Biochemist: The target is a type II toxin-antitoxin system RelE/ParE family toxin from Streptosporangiales: MSDEEAGLWPVVPSEIVSDTLADPKASPEVFSAVAALTVEICENPWLVGSDHLGEDPDWREIIIPKGYGIAEYRINRADHNVILTRIVLF

The starting antibody Fv, numbered sequentially along each chain, is: VH: QVQLLESGGGLVQPGRSLRLSCAASGFTFSNYDMHWVRQPPGKGLEWVSGSNRNGGRKVYADSVKGRFTISRDSAKNSLHLQMNSLRVEDTALYYCAKDRVGLDPPSNVRITFDIWGQGTMVTVSS VL: AIRMTQSPSSLSASVGDRVTITCRASQSVYPLLNWYQQKPGKAPNLLIYAADNLQSGVPSRFSGSGSGTDFTLTISSLQPEDFATYYCQQGLSYPVTFGGGTKVEIK

The predicted pose of the binder on its target:
């Protein structure tokens, strides 16, 4: 069953986010927290705890679980996915 | 050398419009988020609006929402602020500011104004 | 919106003095706290970013510290060219907010 058929929104990291997560200095705890966040976004991108950054409700930011940082993402309705555009680690 | 040069300020009556421009040079404009920050005479700094590097995400201070529109023109390396329904309290020196955040920022940086223009003065009075 | 409170609002000090300026946020913004210097008639300049990182070209007498809600800008040995107003700014969330400023005067 495809993600679209199940009502899911695949989360695609930007190049910058992929590089951040691939850095060997990134802790397993941070990676796990980001993974947990992507599961939540995948199930419903308009998370209650997220803030839409200005006029467009499809540009969002949210605190990474356990307070490890902040994630910015864009809901791409045309392709039915989510782009994880940036993470800022505390 | 990296430069930001604002223009378009002036003296206008309440309810009128102005369009500010900011010409950027010395860096790859399309790589960076950009902002407008204002300073009323004799007062502190107030952030007005921001745009991400491709212009798809635009944010505004509550005091200007619905009246001001930020935009950018990648072909001309320029940032703009369309200011409608101007009020006396919009009187300020308006700065264009480059965010350190762009295509390749350090991971622990956000909303950081590393380059500023000299500003353009907007005076709203009857 | 995150409120930023700076203190003192102004101070006078002699050349060579250690000067400390504080900034308090209404909620944690660590490490996303920036400091700017603004000389009379000039645009602001970035001094410190992400709480304690010195911007390129800024003299080493400037330093930043802090965590959570409480942040400090220190000038270890005040110089005549440090006459300016200093602003803190949180970079965590929109709307972006600045402290009210601290005017430093040289005796």
């Amino acid at each position: 069953m495809s993600d679209e058929e199940a009502g899911l929104w695949p989360v695609v990291p930007s190049e910058i986010v992929s590089d951040t997560l691939a850095d060997p200095k990134a802790s397993p705890e941070v990676f796990s927290a980001v993974a947990a966040l992507t599961v939540e976004i995948c199930e419903n991108p308009w998370l209650v705890g997220s803030d839409h950054l200005g006029e467009d409700p499809d540009w969002r930011e949210i605190i990474i679980p356990k307070g490890y940082g902040i994630a910015e993402y864009r809901i791409n309705r045309a392709d039915h996915n989510v782009i994880l555009t940036r993470i800022v680690l505390f | 050398q990296v430069q930001l040069l604002e223009s378009g300020g002036g003296l206008v009556q309440p309810g009128r419009s102005l369009r500010l421009s900011c010409a950027a040079s010395g860096f790859t404009f399309s790589n960076y988020d950009m902002h407008w920050v204002r300073q009323p005479p004799g007062k502190g700094l107030e952030w007005v609006s921001g745009s991400n590097r491709n212009g798809g995400r635009k944010v505004y201070a509550d005091s200007v929402k619905g009246r001001f529109t930020i935009s950018r023109d990648s072909a001309k390396n320029s940032l703009h602020l369309q200011m409608n329904s101007l009020r006396v309290e919009d009187t300020a020196l308006y700065y264009c500011a480059k965010d350190r955040v762009g295509l390749d920022p350090p991971s622990n940086v956000r909303i950081t104004f590393d380059i500023w223009g000299q500003g353009t003065m907007v005076t709203v009075s009857s | 919106a995150i409120r930023m409170t700076q203190s003192p609002s102004s101070l006078s000090a002699s050349v060579g003095d250690r000067v400390t300026i504080t900034c308090r946020a209404s909620q944690s913004v660590y490490p996303l706290l920036n400091w700017y210097q603004q000389k009379p008639g000039k645009a602001p300049n970035l001094l410190i970013y992400a709480a304690d990182n010195l911007q390129s070209g800024v003299p080493s007498r400037f330093s930043g510290s802090g965590s959570g809600t409480d942040f400090t800008l220190t000038i270890s040995s005040l110089q005549p060219e440090d006459f300016a107003t200093y602003y803190c700014q949180q970079g965590l969330s929109y709307p972006v907010t600045f402290g009210g400023g601290t005017k430093v005067e040289i005796k």

Structural biologist: All the structures and binding outcomes here are computer predictions, not measurements.

Biochemist: The first variant combines VH G102K and P105I with VL L92G. VH Gly102 has no stable contact, VH Pro105 grazes target Ile16, and VL Leu92 rests on target Ile70 and Phe90. A help, a hindrance, or neither?

Structural biologist: A predicted hindrance, with no reliable pose. Losing leucine's packing may contribute, but the effects can't be separated.

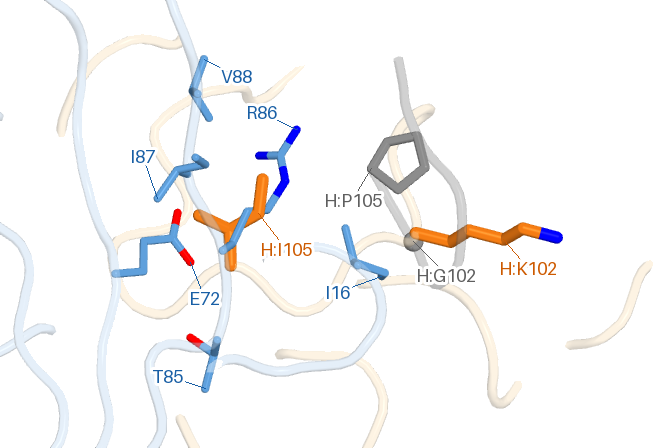
VH P105I and G102K are overlaid on the earlier pose near target Ile16 and Arg86, with old side chains gray, new ones orange and target residues blue. Dashes in these pictures mark polar contacts in a single prediction; the text follows the consensus of the predictions, so the two can differ.

Biochemist: What do VH V109M with VL Y30W and L32F do to the complex? VL Leu32 packs against target Val88 and Phe90, which VH Val109 and VL Tyr30 respectively brush.

Structural biologist: They are predicted to weaken it. The pose is uncertain; three larger side chains may crowd this patch.

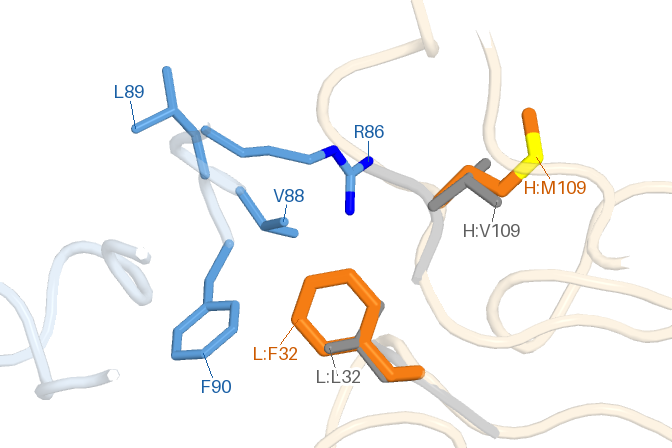
VL L32F and VH V109M are overlaid on the earlier pose near target Val88 and Phe90.

Biochemist: Would you expect VH G102F alone to help, given that the glycine has no lasting contact?

Structural biologist: No, I'd expect it to hinder engagement. No clear pose emerges; perhaps this loop accommodates an aromatic ring poorly.

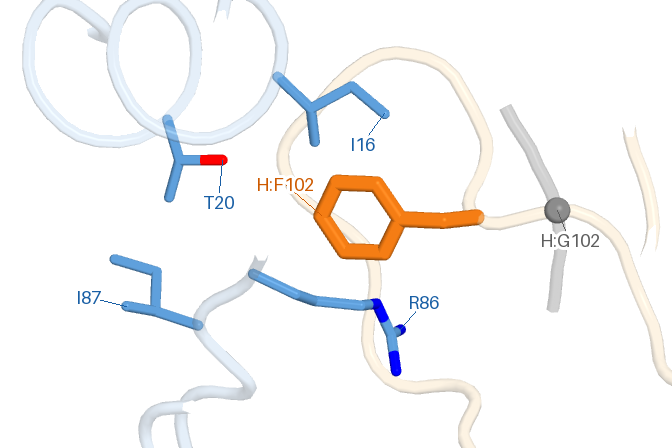
VH G102F is overlaid on the earlier pose near target Ile16 and Ile87.

Biochemist: Your verdict on VH R110N with VL S93T and Y94W? VH Arg110, in CDR-H3, forms salt bridges with target Glu61 and Glu72 and lies against Ile70 and Val88. VL Ser93 and Tyr94 skim target Glu61 and Leu53, respectively.

Structural biologist: A computed hindrance. The placement is unresolved, but a short, neutral asparagine probably can't replace arginine between two acids.

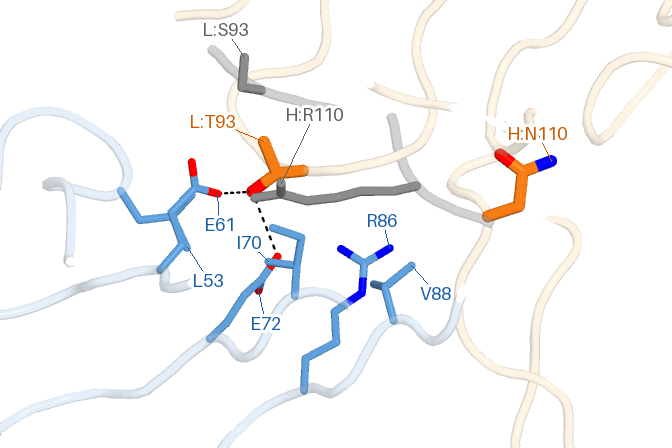
VH R110N and VL S93T appear with target Glu61 and Glu72.

Biochemist: How does VL P31I affect the complex? That CDR-L1 proline sits against target Phe90.

Structural biologist: It strengthens predicted binding, so this variant becomes the template for further changes. Isoleucine keeps that contact, VL Tyr30 now packs against target Ile63 and Phe90, and VH Arg110 adds packing against target Glu72. Removing proline's constraint may let the loop settle closer.

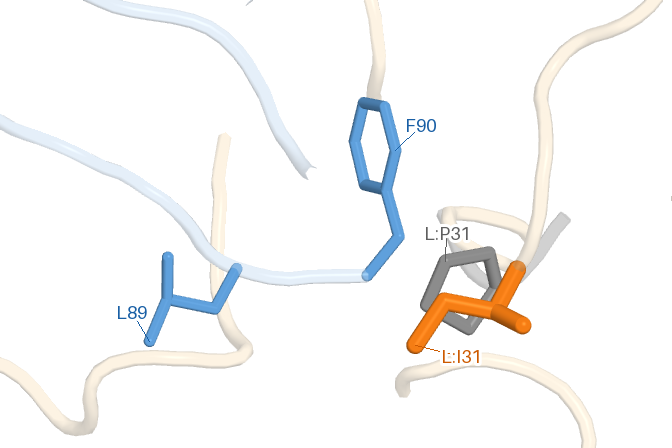
VL P31I appears with target Leu89 and Phe90.

Biochemist: Would VH V59I and V101L with VL Y30K help? The valines meet target Gly54 and Arg86, respectively, and the tyrosine covers target Ile63 and Phe90.

Structural biologist: No, predicted engagement falls sharply, with no dependable pose. Losing the aromatic ring is one plausible cause.

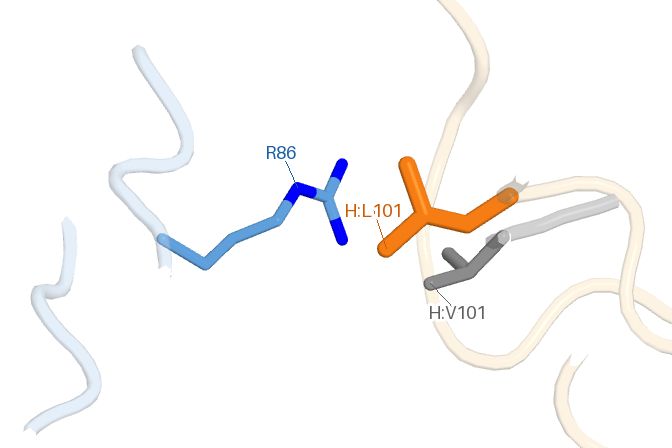
VH V101L is overlaid on the earlier pose beside target Arg86.

Biochemist: Are VH N54I and G56E with VL L92R a help or a hindrance? VH Asn54 has no stable partner, VH Gly56 grazes target Trp59, and VL Leu92 rests on target Phe90.

Structural biologist: A large predicted help, and the new template. VL Arg92 forms a salt bridge with target Glu61 and lies against Ile70, although VL Leu32 loses target Val88. VH Ile54 still lacks a partner, and VH Glu56 only brushes target Trp59 and Arg74. Arginine's charged tip and long stem seem suited to an acid beside a hydrophobic residue, though this variant doesn't isolate it.

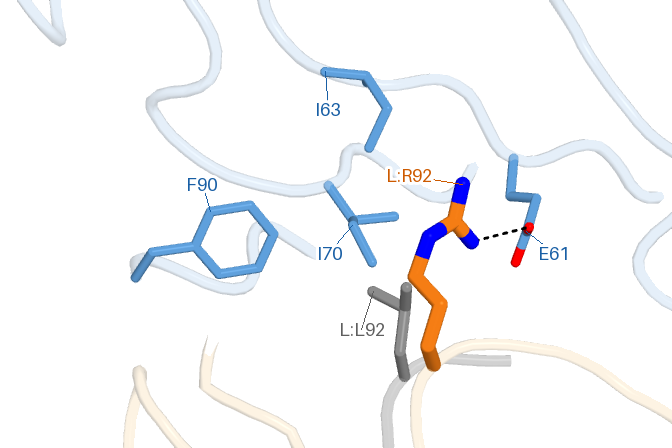
VL L92R appears with target Glu61, Ile70 and Phe90.

Biochemist: What do VH K58L and G102T with VL Y30N do to binding? VH Lys58 shares a backbone hydrogen bond with target Glu55, VH Gly102 skims target Ile16, and VL Tyr30 covers target Ile63 and Phe90.

Structural biologist: They greatly weaken it in the model. The pose shifts: VH Leu58 merely brushes target Gly54 and Glu55, VH Thr102 has no stable contact, and VL Asn30 keeps only target Phe90. VH Pro105 and Pro106 also lose their hold on target Arg86, so the damage seems to spread.

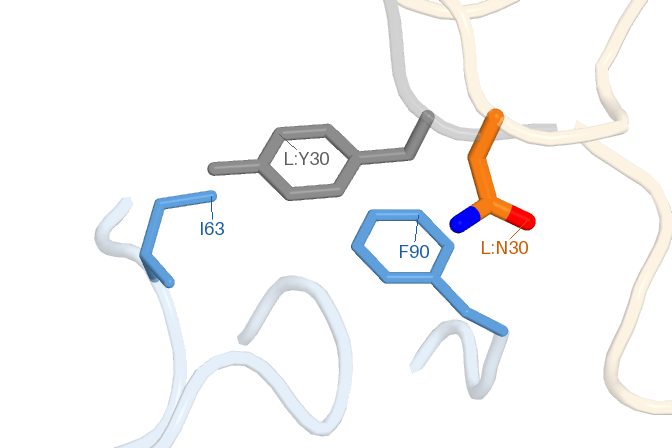
VL Y30N appears with target Ile63 and Phe90.

Biochemist: Would VH V101E, V109D and R110I aid engagement? VH Val101 grazes target Arg86, VH Val109 has a backbone hydrogen bond to it, and VH Arg110 bridges target Glu61 and Glu72.

Structural biologist: No, I'd expect them to hinder it severely. No pose is convincing; removing a positive charge while adding two acids probably suits those glutamates poorly.

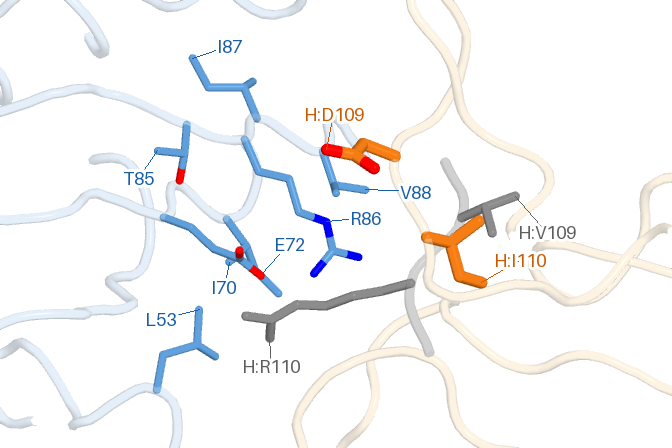
VH R110I and V109D appear with target Glu72, Arg86 and Val88.

Biochemist: Your verdict on VH R110S with VL I31T and R92S? Both arginines pair with target Glu61, VH Arg110 also with target Glu72, and VL Ile31 meets target Phe90.

Structural biologist: A major predicted hindrance, without a settled pose. Serines likely lack the charge and reach these acids need.

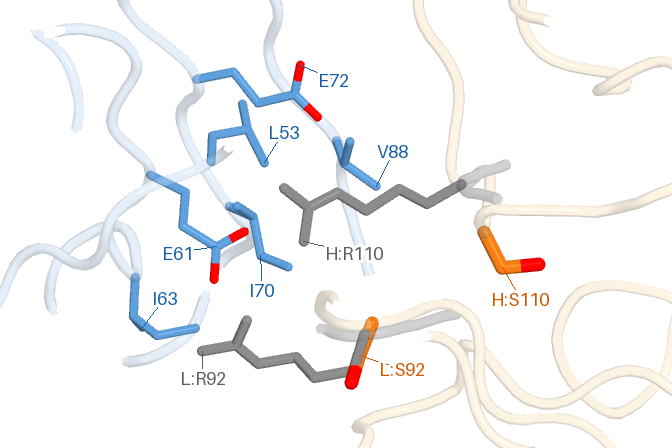
VH R110S and VL R92S are overlaid on the earlier pose near target Glu61 and Glu72.

Biochemist: What do VH N31S, R57F and G102I do to the complex? VH Asn31 has no stable contact, and VH Gly102 skims target Ile16. VH Arg57, in CDR-H2, lies against target Leu53 and Trp59 and hydrogen-bonds to that leucine's backbone.

Structural biologist: They are predicted to strengthen it, and all join the template. VH Phe57 covers target Leu53, Gly54 and Trp59, a plausible home for a ring. VH Ile102 brushes target Ile16, Ile87 and Val88, while VH Ser31 stays free. VH Asp33 gains a salt bridge with target Arg86, and VH Lys65 and Leu103 meet target Glu55 and Ile16, respectively, as VH residues 58 to 60 lose contacts. No single change can take the credit.

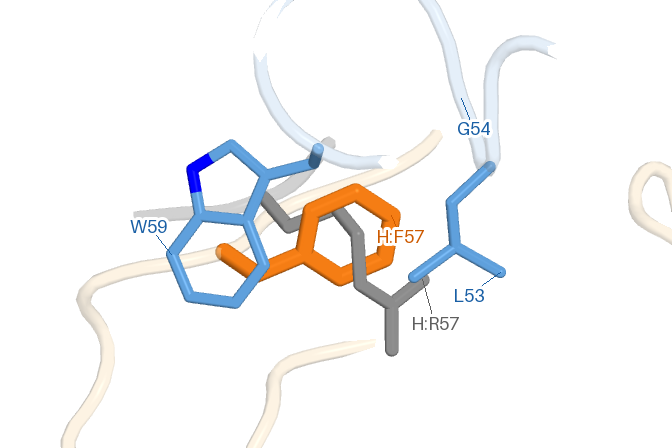
VH R57F appears with target Leu53, Gly54 and Trp59.

Biochemist: Would VH N52F, L103I and R110N help? VH Asn52 grazes target Trp59, VH Leu103 rests on target Ile16, and VH Arg110 holds target Glu61 and Glu72.

Structural biologist: No, modelled engagement is far poorer. The pose differs, with VH Phe52 on target Ile70, Val88 and Phe90, VH Ile103 skimming target Leu53 and Trp59, and VH Asn110 unengaged. Losing the arginine anchor may permit that rearrangement.

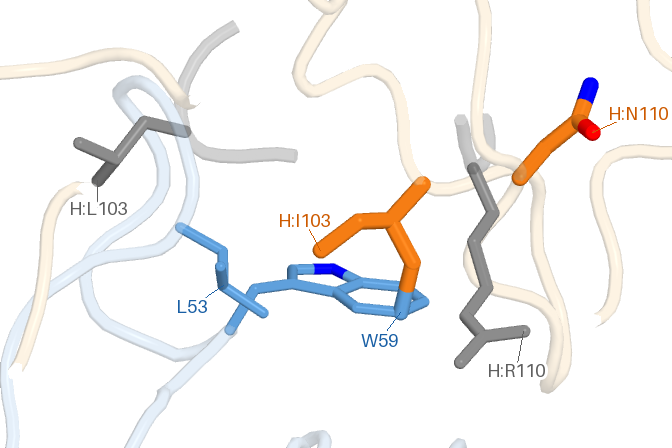
VH R110N and L103I appear near target Leu53 and Trp59, with the old binder overlaid on the new pose.

Biochemist: Is reverting with VH I102G and VL I31P and R92L a help or a hindrance? VH Ile102 makes only light contacts, VL Ile31 meets target Phe90, and VL Arg92 holds target Glu61 and Ile70.

Structural biologist: A large computed hindrance. VH Gly102 grazes target Ile16, and VL Pro31 and Leu92 keep target Phe90 and Ile70, respectively. However, the salt bridge and VL Tyr30's packing disappear, probably outweighing new packing by VH Val59, Val101 and Pro105.

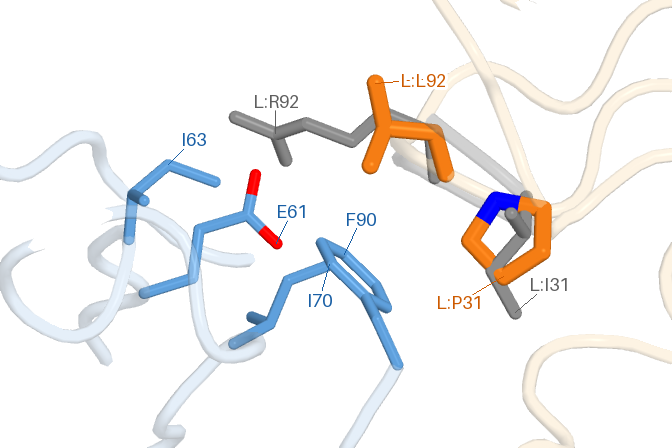
VL R92L and I31P appear with target Glu61, Ile70 and Phe90.

Biochemist: How do VH N108Q with VL Y30W and Y94P affect binding? VH Asn108 brushes target Val88 and Leu89, VL Tyr30 covers target Ile63 and Phe90, and VL Tyr94 meets target Leu53.

Structural biologist: They are predicted to weaken it greatly. With no trustworthy pose, I can only suspect that one or both tyrosines fit better than their replacements.

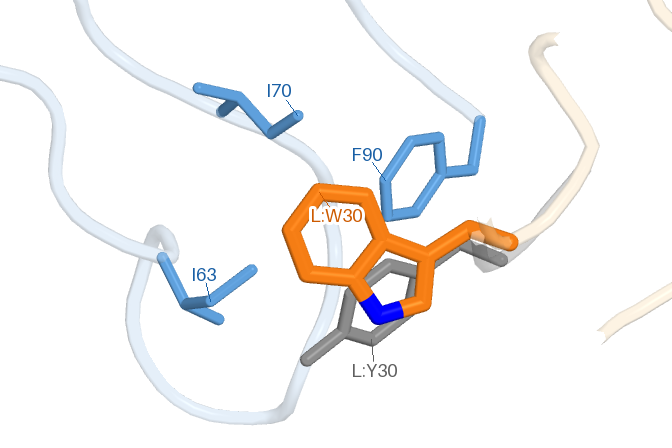
VL Y30W appears with target Ile63, Ile70 and Phe90.

Biochemist: Would VL Y30R alone help, at that same contact with target Ile63 and Phe90?

Structural biologist: No, expected engagement drops steeply. The pose is uncertain, but this hydrophobic patch likely prefers tyrosine's ring to a charge.

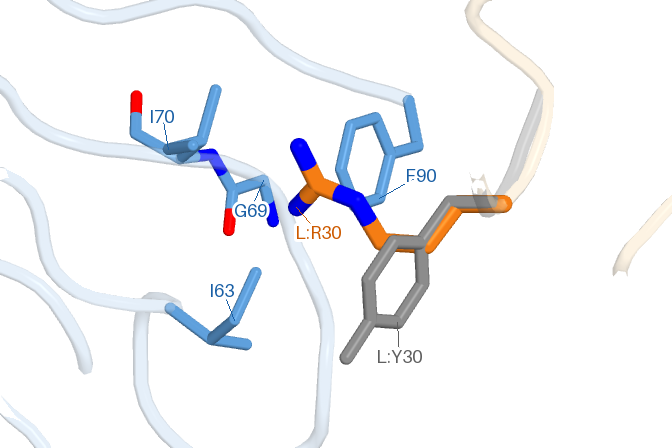
VL Y30R is overlaid on the earlier pose near target Ile63 and Phe90.

Biochemist: Your verdict on VH I102L and S107L with VL I31W? VH Ile102 skims target Ile16, Ile87 and Val88, VH Ser107 pairs backbones with target Leu89, and VL Ile31 meets target Phe90.

Structural biologist: A severe predicted hindrance. VL Trp31 keeps its partner, but neither leucine holds a contact. Since the lost hydrogen bond joins backbones, CDR-H3 may have changed shape.

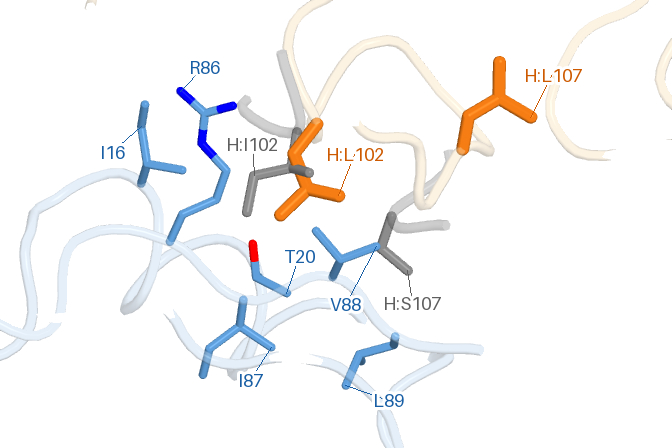
VH I102L and S107L appear with target Ile16 and Leu89.

Biochemist: What does VL R92S alone do to the complex? That CDR-L3 arginine holds target Glu61 and Ile70.

Structural biologist: It greatly weakens modelled binding and leaves no clear pose. This isolates the arginine's importance, probably for both charge pairing and packing.

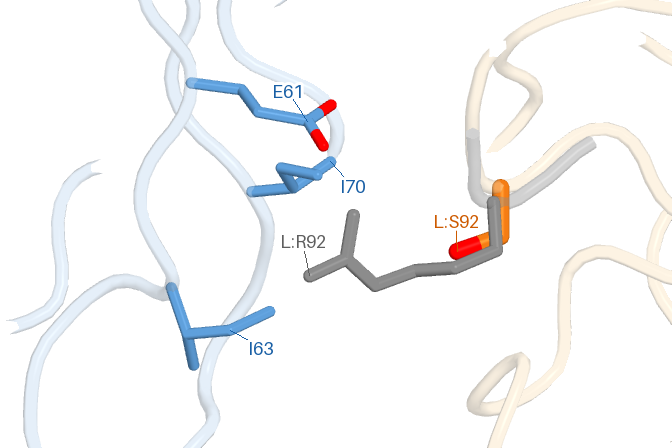
VL R92S is overlaid on the earlier pose near target Glu61 and Ile70.

Biochemist: Would VH N108V and V109W with VL Y94V help? Both VH residues graze target Val88, and VL Tyr94 rests on target Leu53.

Structural biologist: No, I'd expect much poorer engagement. The placement is unresolved, so contacts can't explain why.

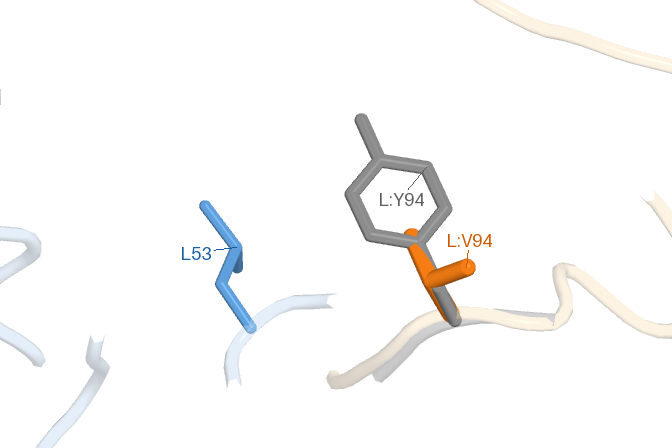
VL Y94V is overlaid on the earlier pose beside target Leu53.

Biochemist: Which design comes out best?

Structural biologist: The template carrying VH N31S, N54I, G56E, R57F and G102I with VL P31I and L92R. It has a confidently modelled interface and is predicted to bind far better than the start: VH: QVQLLESGGGLVQPGRSLRLSCAASGFTFSSYDMHWVRQPPGKGLEWVSGSNRIGEFKVYADSVKGRFTISRDSAKNSLHLQMNSLRVEDTALYYCAKDRVILDPPSNVRITFDIWGQGTMVTVSS VL: AIRMTQSPSSLSASVGDRVTITCRASQSVYILLNWYQQKPGKAPNLLIYAADNLQSGVPSRFSGSGSGTDFTLTISSLQPEDFATYYCQQGRSYPVTFGGGTKVEIK

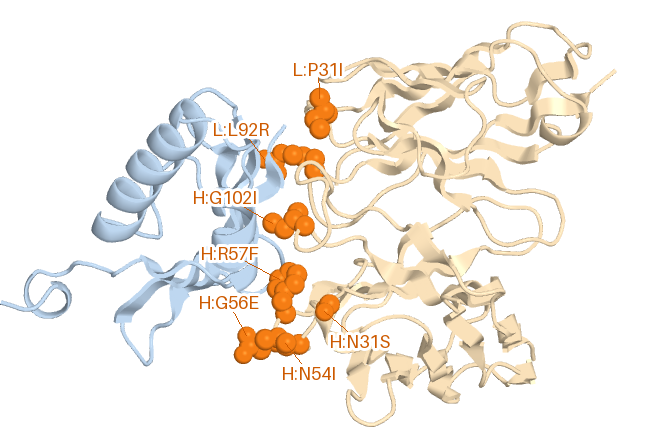
The final complex shows the target in pale blue, the binder in pale orange and the changed side chains as orange spheres.

Biochemist: So what does this target want from a binder?

Structural biologist: The predictions favor long, positive side chains at its acidic patch: VH Arg110 at target Glu61 and Glu72, and VL Arg92 at target Glu61, both also lying against target Ile70. Around them, they favor aromatic and aliphatic packing: VL Tyr30, Ile31 and Leu32 around target Phe90, VH Phe57 and VL Tyr94 at target Leu53, and VH Leu103 on target Ile16. VH Ser107's backbone bond to target Leu89 and the salt bridges from VH Asp33 and Lys65 to target Arg86 and Glu55 add support, though none is tested alone.

They disfavor replacing either arginine with a neutral residue, putting a positive charge at VL 30, or placing phenylalanine at VH 102. Extra bulk is no shortcut either: every variant introducing tryptophan fares worse, though always alongside other changes.